# Fitting a minibinder to the strand edge of a ribonuclease H

An exposed β-strand poses an awkward chemical problem. Its backbone wants hydrogen-bond partners, while the surrounding side chains mix greasy, polar and charged groups, and a binder has to displace water from both. Here the target was a ribonuclease H from Cyanophyceae, and the design was a 74-residue minibinder.

Target sequence: MTSPVVIYTDGACKGNPGPGGWAAILRYGDHTQEISGGAAATTNNRMEMMAAIQALQSLTRPCQVRLHTDSQLLVNTMTRNWKRKANLDLWAELDRLAATHQVEWTWVKGHGSDPWNIRADELAVKAAQAIIQR

Starting binder: EEPADVFRAAAVVRRYRKSRSRVWVPYPDGGQEWYVSSIREEGDQVHVTLRRIDRELGEDITISPTYPVEEVEQ

Structure prediction before any mutation:
């Protein structure tokens, strides 16, 4: 049987609003894929959600997914149905993707020692810096 | 199934053999156009960098997958 796709996400933003970046690291079997992007006028919460959206959209078929994030907003909204007050455009896309895949949302403590979370943070910060320097 | 087939970027790597800078990557919902920024072989791995603009969100997206050399040759 197939293993889950293991995903580590992070977002970064300098200001609220301000330039930001997001990143995700996807692992499946012996393969690793890093994805990232940025936006000039965004928020940290939007970047956290964008990381998850883009990671799930990068999959070619419905998968079992274990997604790690340090965003309590993301985990609790998707697992405990917290009220969606803002960013309704992104929540709609996340709901669609979560209906397509089997996603286990796992919270991790930010600034911890997990090397994949550290790498995702580095990429998100790098993506935000690239936006600032443009 | 090949593990890399779970990632959409794999189709780009298998088709990209020339200096073309754009490739179409099919998605279940119609597909998206990607630019191949670089391909770099390091040891027994191939590192590929792809870029696209997400028109819905107006964002520049970069993907940097890594594949074993033998998977890219065919």
């Amino acid at each position: 049987m197939t293993s889950p796709v293991v995903i580590y996400t992070d977002g970064a933003c300098k200001g609220n609003p301000g330039p930001g970046g997001w990143a995700a690291i996807l692992r499946y079997g012996d393969h690793t894929q890093e994805i990232s992007g940025g936006a000039a006028a965004t928020t940290n919460n939007r970047m956290e959600m964008m990381a998850a959206i883009q990671a799930l959209q990068s999959l070619t078929r419905p998968c079992q997914v274990r997604l790690h994030t340090d965003s309590q907003l993301l985990v609790n909204t998707m697992t405990r149905n917290w009220k969606r007050k803002a960013n309704l455009d992104l929540w709609a896309e996340l709901d669609r993707l979560a209906a397509t895949h089997q996603v286990e949302w796992t919270w991790v403590k930010g600034h911890g020692s997990d090397p994949w979370n550290i790498r995702a943070d580095e990429l998100a910060v790098k993506a935000a810096q690239a936006i600032i320097q443009r | 199934e090949e593990p890399a087939d779970v990632f959409r970027a794999a189709a780009v790597v298998r088709r990209y053999r020339k200096s073309r800078s754009r490739v179409w990557v099919p998605y279940p919902d119609g597909g998206q156009e990607w630019y191949v920024s670089s391909i770099r072989e390091e040891g027994d791995q191939v590192h590929v960098t792809l870029r696209r603009i997400d028109r819905e969100l107006g964002e520049d997206i970069t993907i940097s997958p890594t594949y074993p050399v033998e998977e890219v040759e065919q």

At the start, the binder's fourth strand paired with the target backbone at T32, E34 and S36. Its N-terminal loop lay against target Y28 and T60, and the loop before strand 4 reached the target's helices. A script chose the swaps, all in the binder, and each mutant was compared with the running best. All structures and effects here are model predictions, untested by experiment.

## The binder's loops and pairing strand

For V6→A + L57→V, the predicted binding was weaker than that of the starting design. Both swaps shortened hydrophobic side chains in loops: V6 had rested on target Y28, and L57 on target M50 and L90. The mutant could not be docked with confidence. Lost nonpolar contact is a plausible cause, though neither swap can be singled out.

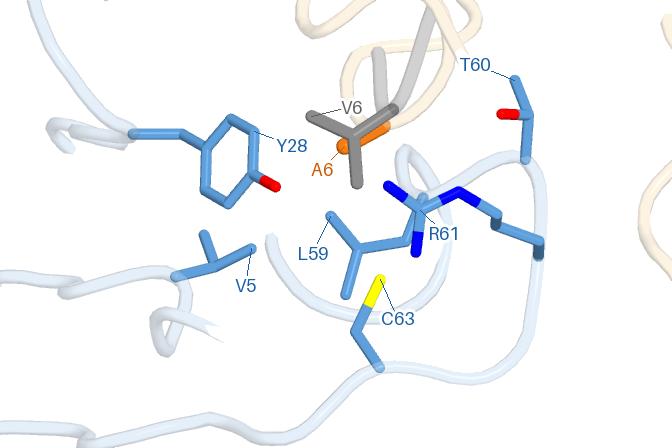
V6→A near target Y28, L59 and T60, with the old side chain gray, the new one orange and target residues blue. The close-ups each come from a single predicted structure, whose polar contacts are dashed; the description keeps to bonds found in a majority of the models.

Predicted binding went up with T62→V + S64→K. These strand 4 positions had made backbone hydrogen bonds to target S36 and E34, respectively, and the new residues only grazed those partners. Lysine could complement the acidic E34, but no salt bridge appeared, so the contacts do not explain the gain. This mutant became the running best.

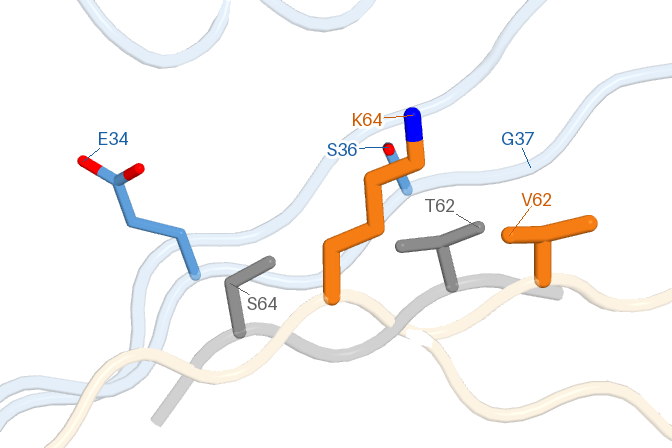
T62→V + S64→K beside target E34, S36 and G37.

With E59→K + D60→S, the binder likely ranked far below the running best. These strand 4 acids had only brushed target G38, with E59 also skimming A39 and M50, yet the mutant had no reliable placement. Trading two negative charges for a positive one may have been unfavorable near target R134, which D60 had paired with in the starting design.

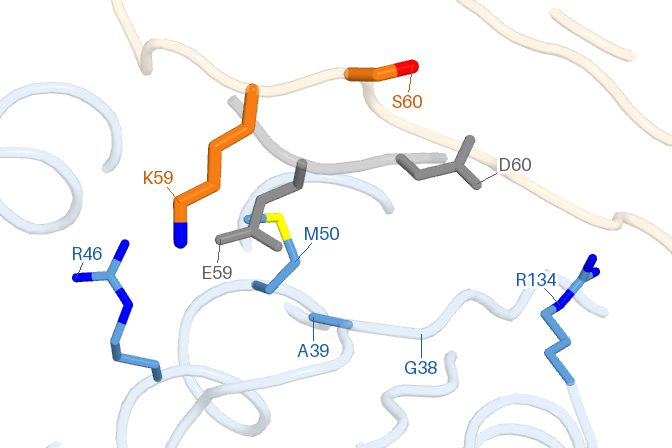
E59→K + D60→S near target G38, M50 and R134.

## The N-terminal anchor and its neighbors

E2→R left the binder's predicted hold tighter. Neither residue at this loop position kept steady contact with the target, although binder E59 now packed against target A39. The charge reversal may have acted indirectly, and it was carried forward.

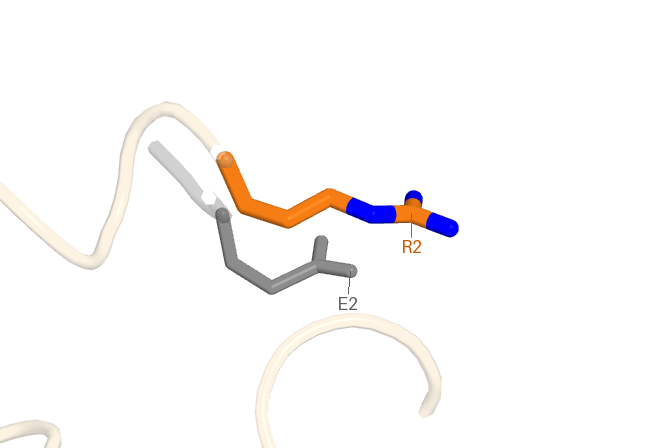
E2→R, with no target residue close enough to draw.

Introduced into the running best, D5→R + P68→T produced a predicted loss in binding. Loop position 5 kept its hydrogen bond involving the backbone to target T60. On strand 4, however, threonine lost the contact that the proline ring had made with target H31. Binder F7 also left target Y28, and binder E59 left target G38 and A39, suggesting a broader loosening.

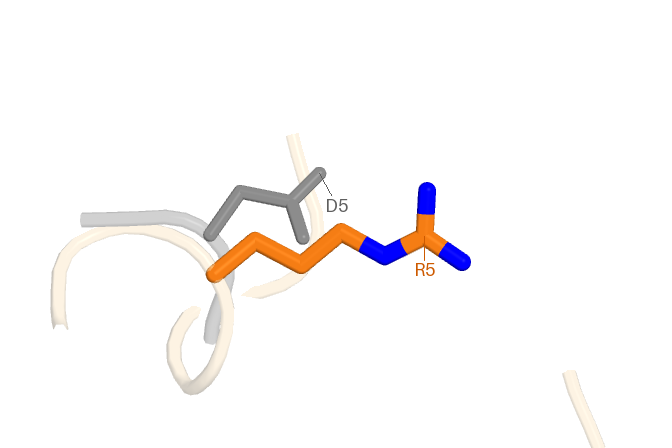
D5→R, with no target residue near enough to be shown.

The computed verdict on L57→V + K64→M was weaker binding. The shorter valine hardly reached target M50, where the loop's leucine had packed. In the running best, K64 showed a backbone hydrogen bond to target E34, whereas methionine made only glancing contact along that strand. Both mutants containing V57 had now fared worse, hinting that reach mattered, though each carried a second swap.

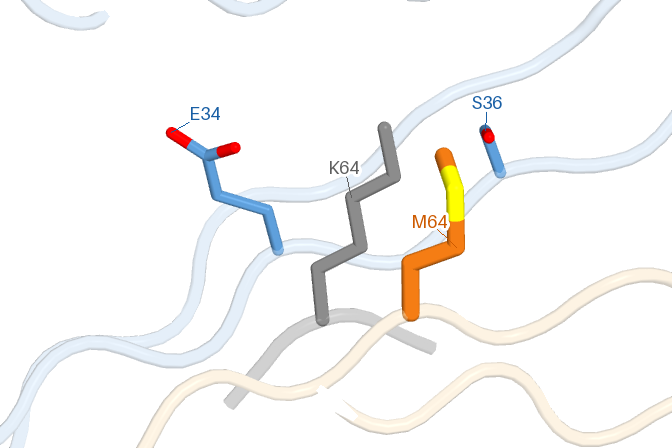
K64→M beside target E34 and S36.

Binding was expected to go down with R8→L + P68→Y. R8, in the binder's first helix, had hydrogen-bonded to the backbone of target Q57 and L59. Leucine kept the backbone link to target S58, but its side chain has no donors and those other bonds vanished. Tyrosine at 68 only skimmed target D30 and H31, so either swap could have contributed.

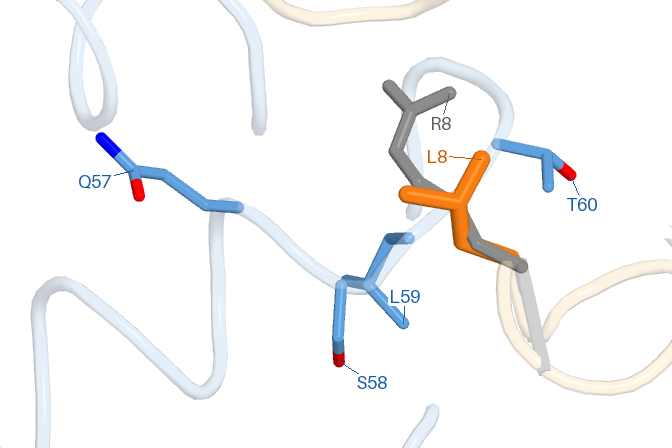
R8→L beside target Q57, S58, L59 and T60.

## The binder's sheet and the helix-facing loop

With Q45→R + I63→V, the binder likely ranked above the running best. On strand 3, Q45 had made no lasting contact, whereas the longer, positive arginine formed a salt bridge with target D30 and a hydrogen bond to its backbone. Valine preserved isoleucine's packing on target Q33 and I35, although binder D60 lost a salt bridge to target R134. The new charge pair was a plausible but unisolated source of the gain, and both swaps were kept.

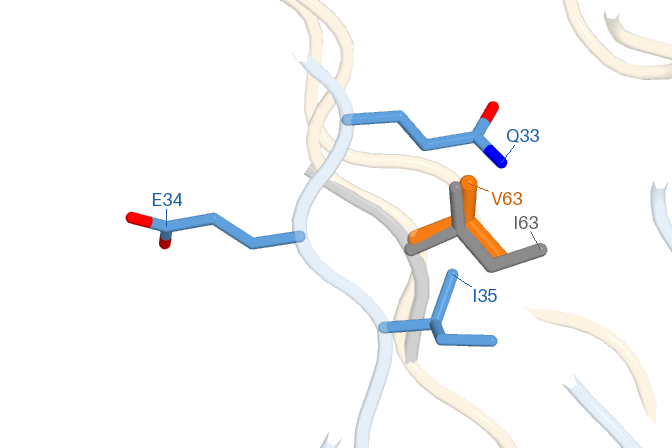
I63→V against target Q33, E34 and I35.

L57→M + P68→N left the modelled hold far looser. Flexible methionine did not maintain leucine's contact with target M50, and polar asparagine did not replace proline against target H31. Binder Y67 also came off H31, while binder A4 moved onto it. Losing packing at both ends of the paired strand may explain the size of the drop.

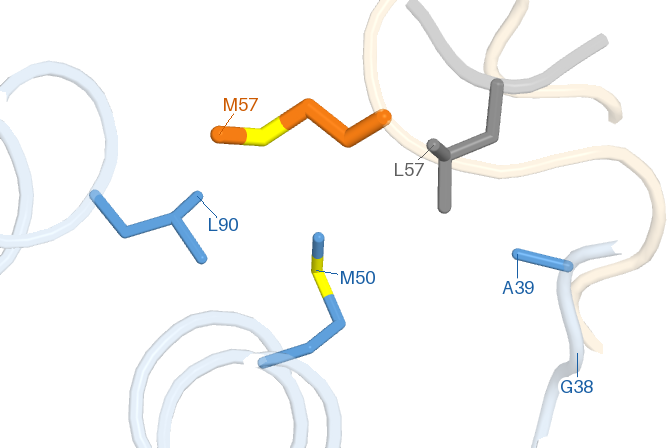
L57→M near target A39, M50 and L90.

Introducing F7→S + E59→S produced a large predicted loss, and no dependable bound structure emerged. In the N-terminal loop, F7 had filled a largely hydrophobic patch formed by target L26, Y28, Q33 and L59. E59 had packed on target G38 and formed a salt bridge with R134. Small, neutral serine could be expected to replace neither the ring nor the charge.

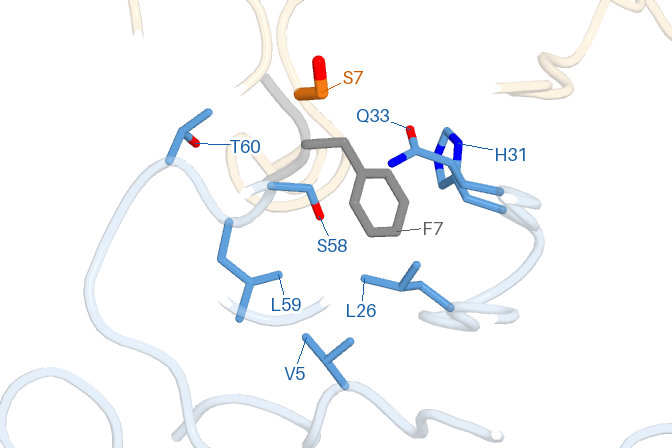
F7→S near target L26, Q33 and L59.

For D5→Y + D54→Y, the prediction was much weaker binding. D5 had made the backbone contact with target T60, and D54, on strand 3, had lightly touched target Q54. The mutant's position on the target was uncertain. Bulky rings may have crowded these sites, but the modest contacts they replaced do not settle the cause.

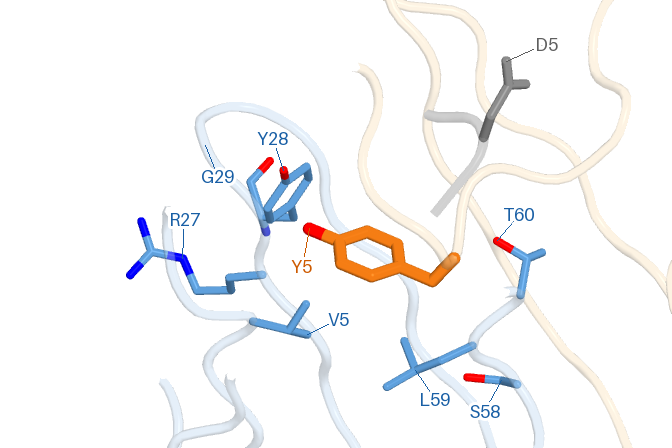
D5→Y, overlaid on the earlier design's pose, near target Y28, L59 and T60.

## Strand 4 and its flanking loops

Computed binding fell with V63→T + P68→R. Threonine resembles valine in shape but carries a hydroxyl, and it packed on target I35 without retaining Q33. R68 formed a salt bridge with target D30 in place of proline's packing on H31, while binder R45 lost its bonds to D30. The new arginine seemed to take over an existing partner instead of adding one.

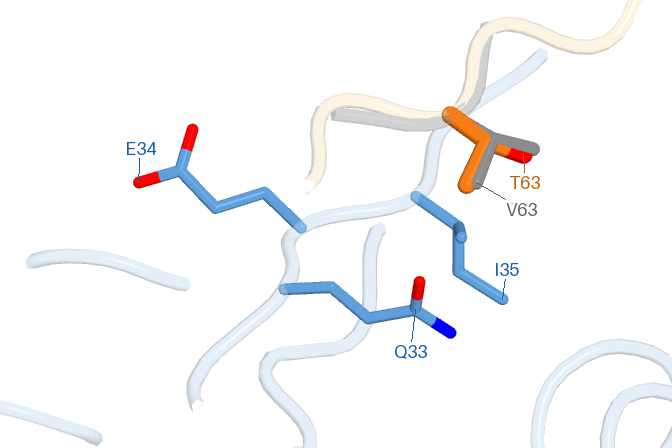
V63→T beside target Q33, E34 and I35.

With E56→L + Y67→E, the binder likely ranked far below the running best. Loop residue E56 had no steady partner, and leucine merely brushed target M50 and L90. On strand 4, Y67 had packed on target H31 and hydrogen-bonded to Q33. Glutamate offered a hydrogen bond to H31 instead, but binder E71 lost its own, so the aromatic contact may have gone uncompensated.

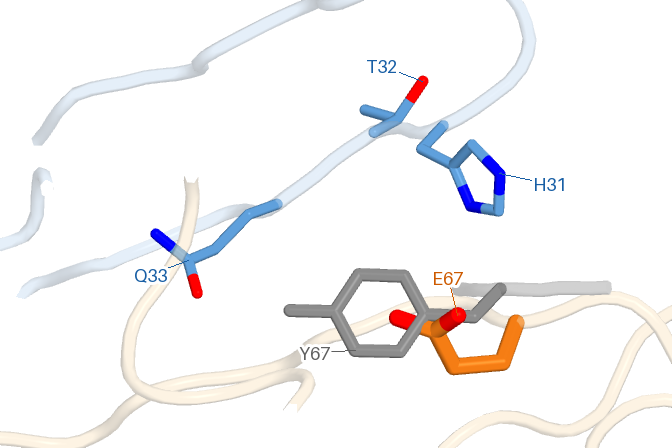
Y67→E beside target H31, T32 and Q33.

R52→E + E71→K left the predicted grip far looser, with no trustworthy docking. R52, on strand 3, had hydrogen-bonded to target Q54, while E71, in the C-terminal loop, had bonded to and packed on target H31. Each reversal exchanged donor and acceptor character as well as charge, which probably suited these partners poorly.

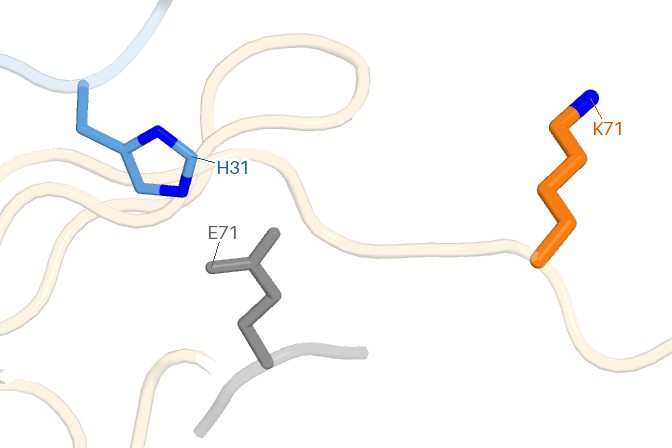
E71→K, overlaid on the earlier design's pose, beside target H31.

Introduced into the running best, E56→K + V62→T produced a predicted gain. Where glutamate had found no partner, lysine formed a salt bridge with target E93, despite lying near the like-charged R96. Position 62 returned to its original threonine and kept its backbone bond to target S36. Binder E59 also gained a hydrogen bond to target W22 and packing on M50. The salt bridge may have steadied this end of the interface, and both swaps were carried forward.

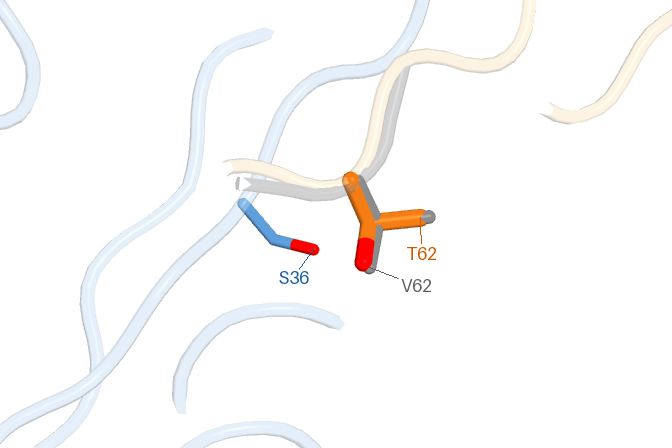
V62→T beside target S36.

The call on K64→T + P65→G was improved predicted binding. Threonine kept the backbone bond to target E34, and glycine, like proline, lay only lightly against target T32 and Q33. Binder F7 lost its packing on target Y28, so the contacts do not account for the gain. Threonine's preference for strands, or relief from proline's rigid backbone, may have helped. Both swaps were kept.

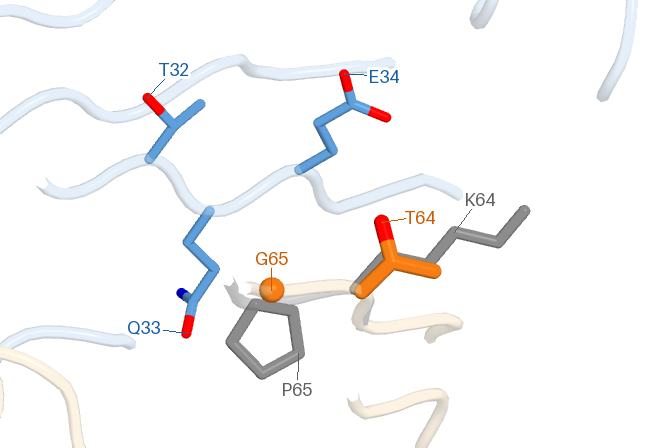
K64→T + P65→G along target T32, Q33 and E34.

## What this surface asks of a binder

That last mutant was the overall best, predicted to bind far better than the start and with a confidently modelled interface. Its net changes were E2→R + Q45→R + E56→K + I63→V + S64→T + P65→G.

Final binder: ERPADVFRAAAVVRRYRKSRSRVWVPYPDGGQEWYVSSIREEGDRVHVTLRRIDRKLGEDITVTGTYPVEEVEQ

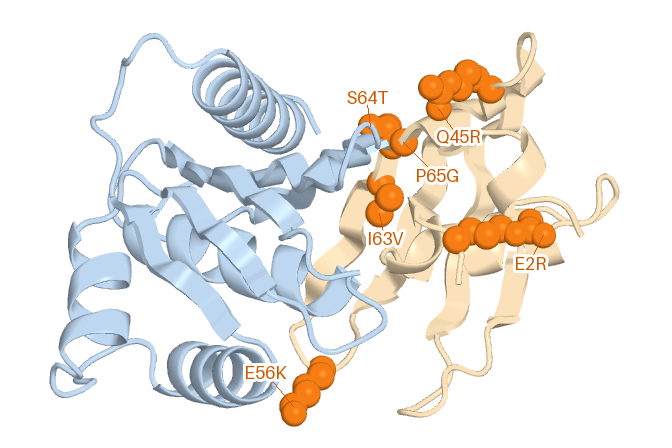
The final complex, with the target pale blue, the binder pale orange and side chains that differ from the start as orange spheres.

The predictions favor a paired strand held at both ends, although most swaps came in pairs and individual roles remain inferences. Along the strand, binder T62 and T64 bond through their backbones to target S36 and E34. Nonpolar I61 covers target W22 and Q54, and V63 covers Q33 and I35.

At one end, the models favor an aromatic binder F7 against target L26 and L59, a nonpolar V6 on target Y28, and the donors of binder R8 near the backbone of target Q57 and L59. Nearby, binder P68 and E71 meet target H31, and binder Y67 bonds to target Q33. At the other end, they favor leucine at 57 on target M50, an acid at 59 by target W22, a positive residue at 56 by target E93, and binder R52 and D54 bonding to target Q54. Binder R45 arrived with a gain, but its bridge to target D30 was absent from the final model.

The predictions argue against shrinking the hydrophobic anchors, replacing P68 or Y67, reversing the charges at 52, 59 and 71, and adding a polar group that merely takes over a neighbor's partner.